User: The target is an Ig-like domain-containing protein from Streptomyces.

Target sequence: MLASVSAGPAGAAGVNTADCRTPGGGAGGTLNWGYTGKTKLGLVGLSAHDLTADGAWVRVRLDIVTGSGKRVTYSWRANRDGAGTTKRWKTYASESSGIVSARVEAQKVKGSSPVSSCYSRKAYNPYY

Starting minibinder: MMKLSDIDVSGLSPFGREIVNWLLDWHREMVASGKSSKERQALEASIAINAYLYIAEKEKRERQ

Model: Every structure here is predicted, and every binding outcome is inferred from those models rather than measured.

User: Real talk, is E18N+I49Q in the binder bad news for binding?

Model: Yes, predicted binding suffers. On helix 1, N18 trades a salt bridge with target R88 for a hydrogen bond, while Q49 on helix 2 only grazes target G14 and V15. The binder shifts, losing some packing against target L43 and W33. Either substitution could be responsible.

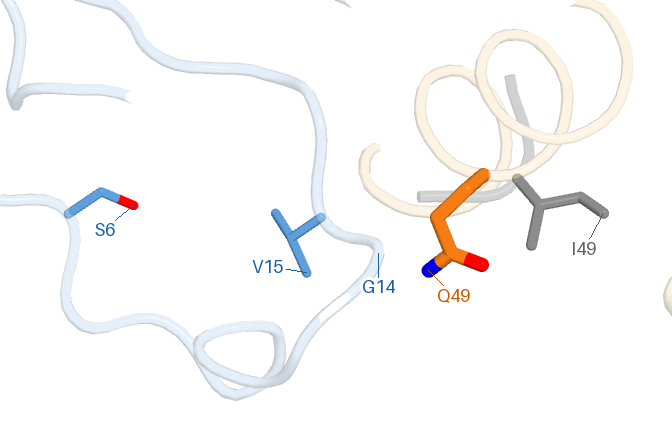
I49Q beside target S6, G14 and V15, with the old side chain gray, the new one orange and target residues blue. These views use one predicted model apiece and draw its polar contacts as dashes; a bond that most other predictions lack is treated as absent in the text.

User: Is R40E harmful or helpful to the complex?

Model: Very helpful, the predictions say, and this variant becomes the parent sequence. R40 on helix 2 rests against target L43, which E40 hardly reaches. Elsewhere, binder I19 gains contact with target T30 and H49, and binder M30 with target L43, though binder W26 and E44 lose some packing. The charge reversal may let helix 1 settle better.

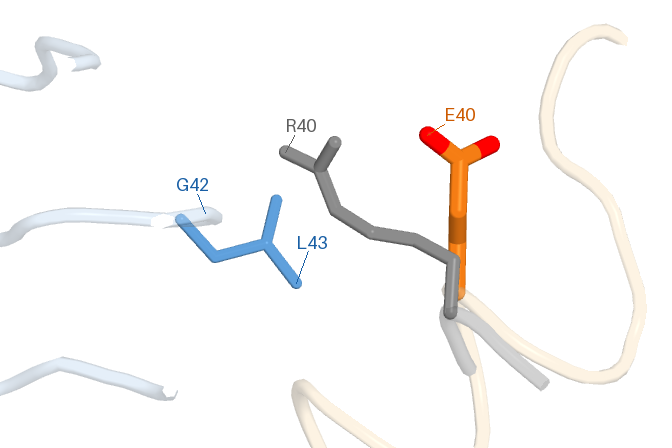
R40E beside target G42 and L43.

User: Does the L23Q+L43M variant retain less affinity than the parent sequence?

Model: No, predicted affinity is about the same, so the parent stays. Q23 lies against target N32 as leucine does. M43 reaches beyond target L43 to G34 and T36, but binder I47 and N50 lose contacts, perhaps cancelling any benefit.

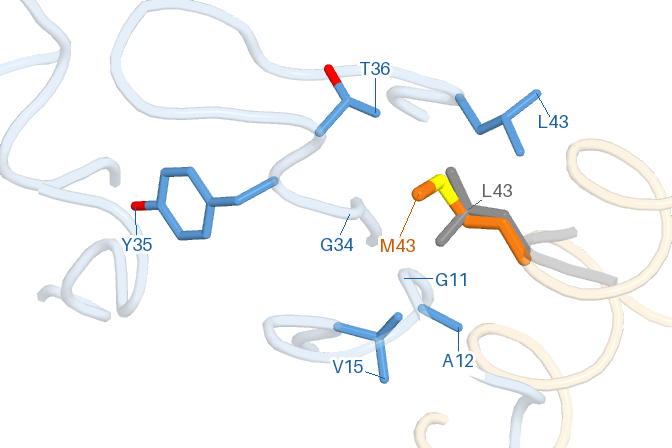
Binder L43M near target G34, T36 and L43.

User: Is binding gained or reduced with L43F+A51M?

Model: Sharply reduced, as modelled. In the parent, binder L43 meets target L43, and A51 sits just off target T17 and N32. The larger side chains may crowd helix 2, but the variant cannot be placed reliably, so its contacts offer no explanation.

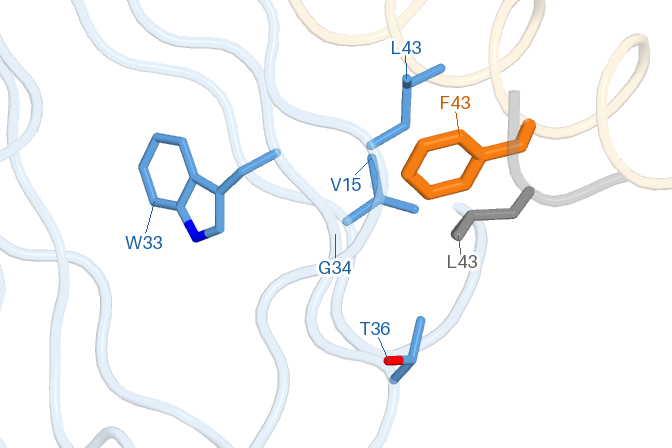
Binder L43F with target W33, G34, T36 and L43.

User: Evaluate L53T+R61L against the parent sequence.

Model: It is predicted to roughly match the parent, which is kept. Position 53 touches target P9 as either leucine or threonine, and position 61 has no lasting target contact either way.

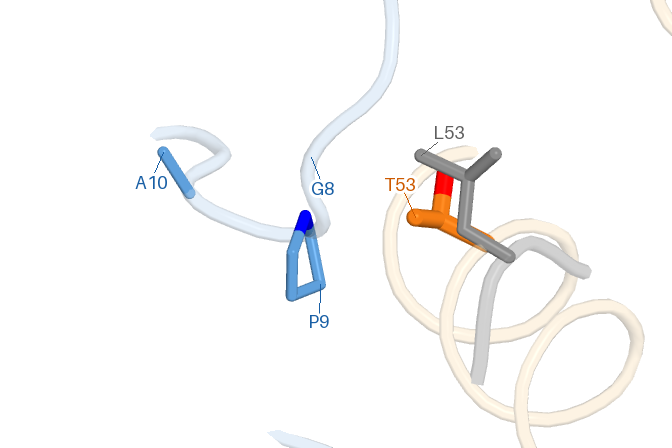
L53T beside target G8, P9 and A10.

User: Quick sanity check on M1Q+F15L: gain, loss, or wash?

Model: A predicted gain, and both substitutions carry forward. On helix 1, F15 lies against target L51 and G84, whereas L15 meets target H49. Binder L43 also picks up target G34. Position 1 makes no steady contact in either model, so the smaller leucine's fit is the likelier cause, though it is not tested alone.

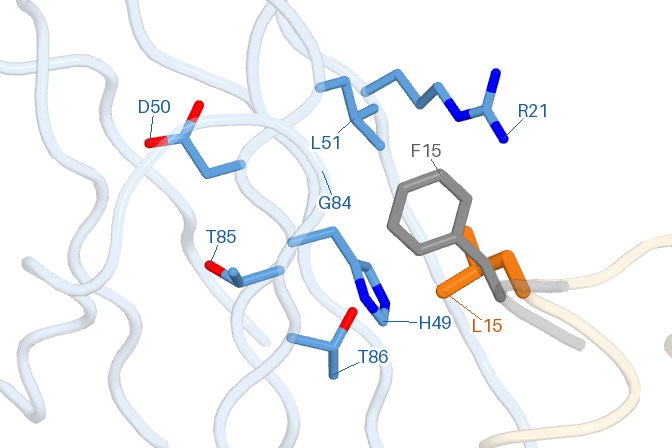
F15L among target H49, L51 and G84.

User: Is E29W+N50L bad news for binding?

Model: Yes, predicted binding suffers badly, and no dependable pose emerges. The pair removes E29's salt bridge with target K90 and the N50 amide, which hydrogen-bonds to target T17 beside V15 and N16. Neither new side chain can replace those polar links, which may explain the loss.

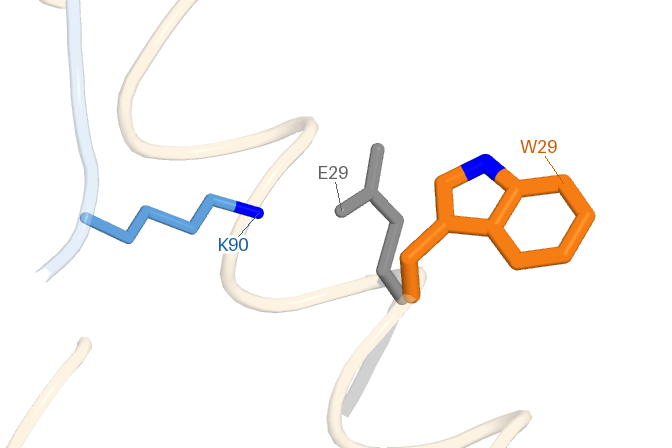
E29W beside target K90, with the variant laid onto the parent's pose.

User: Does L15W+L43A help or harm the complex?

Model: It harms the modelled complex greatly. W15 still meets target H49, but A43 loses target G34 and only brushes target L43. A new backbone hydrogen bond from binder A51 to target T17 does not compensate. Alanine may be too small, tryptophan too bulky, or both.

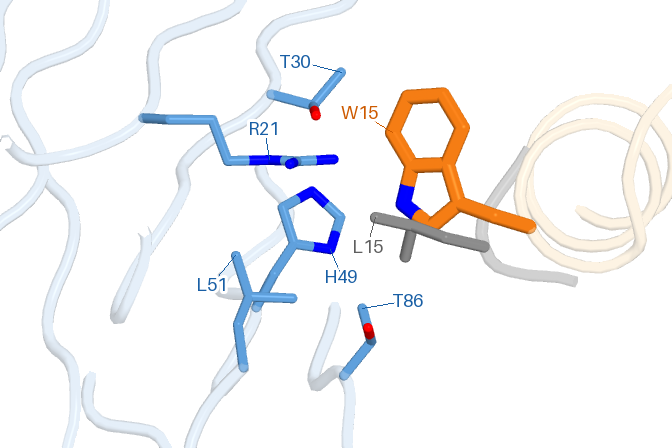
L15W among target T30, H49 and L51.

User: Does E29V+E44A retain less affinity than the parent sequence?

Model: No, expected affinity is similar, and the parent stands. V29 gives up the salt bridge with target K90, suggesting that link is dispensable. A44, like the glutamate, only skims target L43.

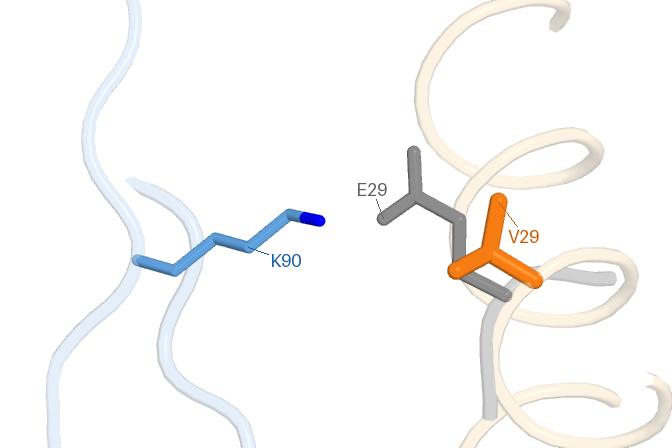
E29V beside target K90.

User: Is binding gained or reduced with I19E+E44L?

Model: Gained, by prediction, making this the new parent sequence. I19 rests on target T30 and H49. E19 keeps the T30 contact, hydrogen-bonds to target N32 and S47, and forms a salt bridge with target R88, so a carboxylate seems well suited to this polar patch. L44 adds nonpolar packing against target L43, which E44 scarcely reaches. Both may contribute.

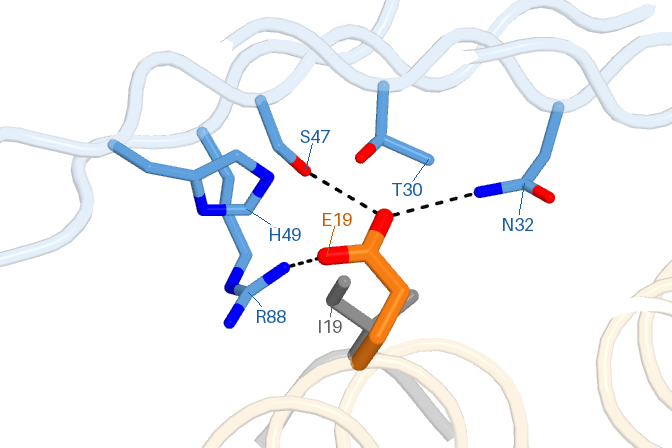
I19E among target T30, N32, S47, H49 and R88.

User: How does W26D+I47N compare with the parent sequence?

Model: It is predicted to underperform by a wide margin. W26 covers target L43, V44 and K90, while D26 only grazes K90. I47 nestles among target V15, N32, W33, G34 and L43, while N47 keeps just N32 and hydrogen-bonds to target N16. The binder shifts and sheds other contacts, plausibly because so much nonpolar packing is gone.

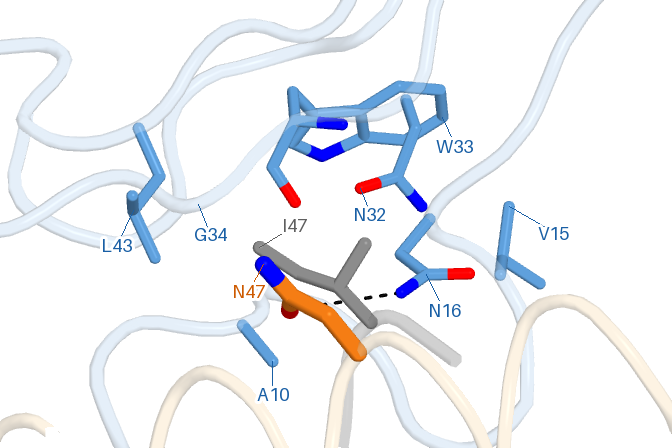
I47N among target V15, N16, N32, W33, G34 and L43.

User: Quick check on S46Y+E57Q: gain, loss, or wash?

Model: A computed wash, so neither is kept. Y46 leans on target V15, which serine hardly touches, and position 57 stays out of steady contact. Binder K58 no longer sits near the like charge of target R21, with no evident benefit.

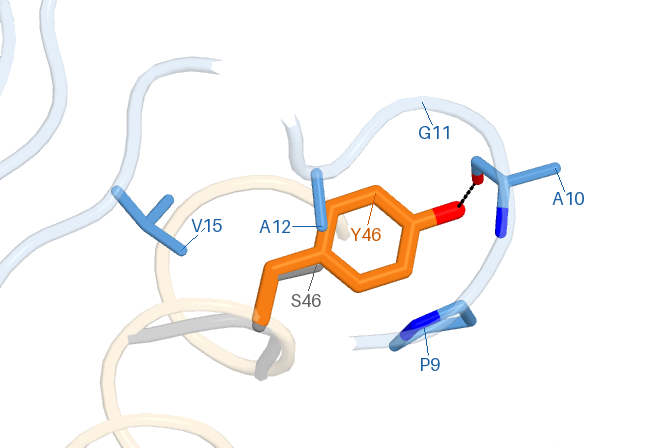
S46Y near target A12 and V15.

User: Real talk, is E18S bad news?

Model: No, the prediction is neutral, and the parent stays. Serine replaces the salt bridge to target R88 with hydrogen bonds, one through backbone. Lost charge alone therefore seems unlikely to explain the E18N+I49Q result.

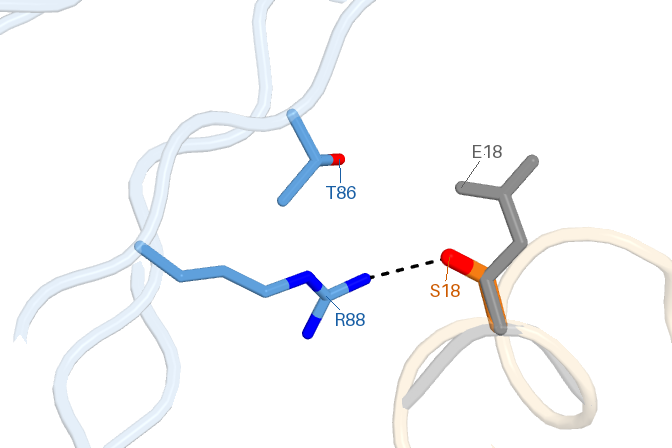
E18S beside target T86 and R88.

User: Is L15T+W22Q harmful or helpful?

Model: Harmful to predicted binding. T15 keeps contact with target H49, but where W22 spans target G45, R88, W89 and K90, Q22 reaches only R88. Binder L44 also loses target L43. Removing the broad aromatic ring is the likelier cause, though the pair leaves that open.

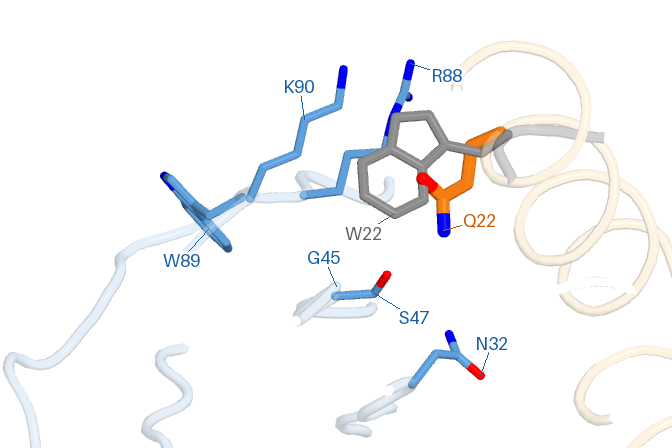
W22Q among target G45, R88, W89 and K90.

User: Does the A51G variant hold less affinity than the parent sequence?

Model: No, it is expected to hold about the same, and it is not adopted. Both residues only brush target T17 and N32, so the methyl group appears to add little.

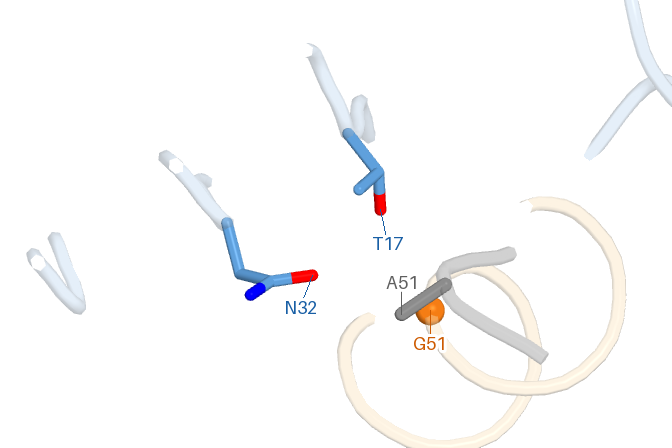
A51G beside target T17 and N32.

User: Is binding gained or reduced with W26E+A51L?

Model: Neither; predicted binding is about unchanged, and the parent remains. E26 gives up target L43 and V44 but forms a salt bridge with target K90, which binder E29 loses. L51 makes firmer contact with target N32 than alanine does, while binder E19 loses its hydrogen bond there. These trades may balance out.

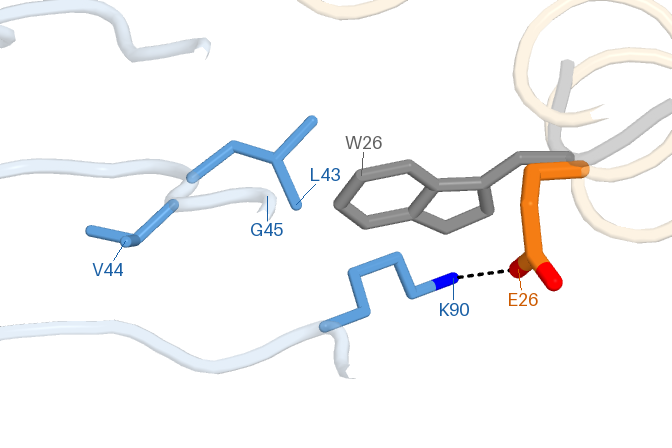
W26E among target L43, V44, G45 and K90.

User: Which design comes out best overall?

Model: The one carrying M1Q+F15L+I19E+R40E+E44L. It has a confidently modelled interface and is predicted to bind far better than the start.

Final sequence: QMKLSDIDVSGLSPLGREEVNWLLDWHREMVASGKSSKEEQALLASIAINAYLYIAEKEKRERQ

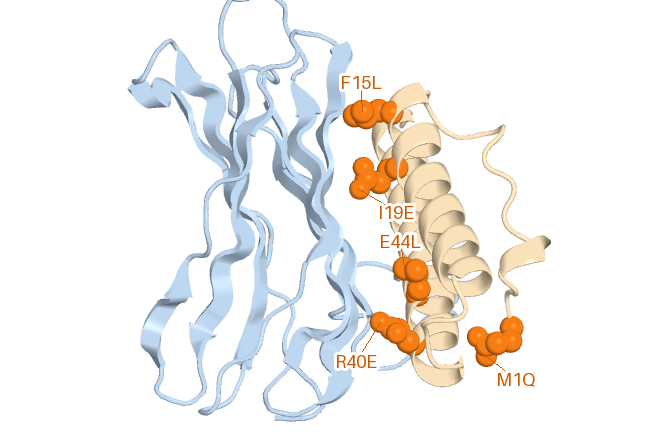
The whole final complex, with the target pale blue, the binder pale orange and side chains that differ from the start as orange spheres.

User: What does this target want from a binder?

Model: The predictions favor nonpolar packing around target L43, with polar partners nearby, though most evidence comes from paired substitutions.

On binder helix 1, they favor leucine at 15 against target H49, glutamate at 19 for target N32, S47 and R88, and a broad aromatic at 22. On helix 2, they favor glutamate over arginine at 40, the clearest single effect, along with leucine or methionine at 43, leucine at 44 and isoleucine at 47. Binder N50 hydrogen-bonds to target T17, while binder Y54 and K58, never varied, engage target D19.

Binder positions 18, 23, 29, 46, 51, 53, 57 and 61 tolerate some change, and even W26 can become glutamate alongside A51L. The predictions argue against alanine or phenylalanine at binder position 43, and against giving up the ring at 22, the nonpolar side chain at 47 or the hydrogen bonding at 50.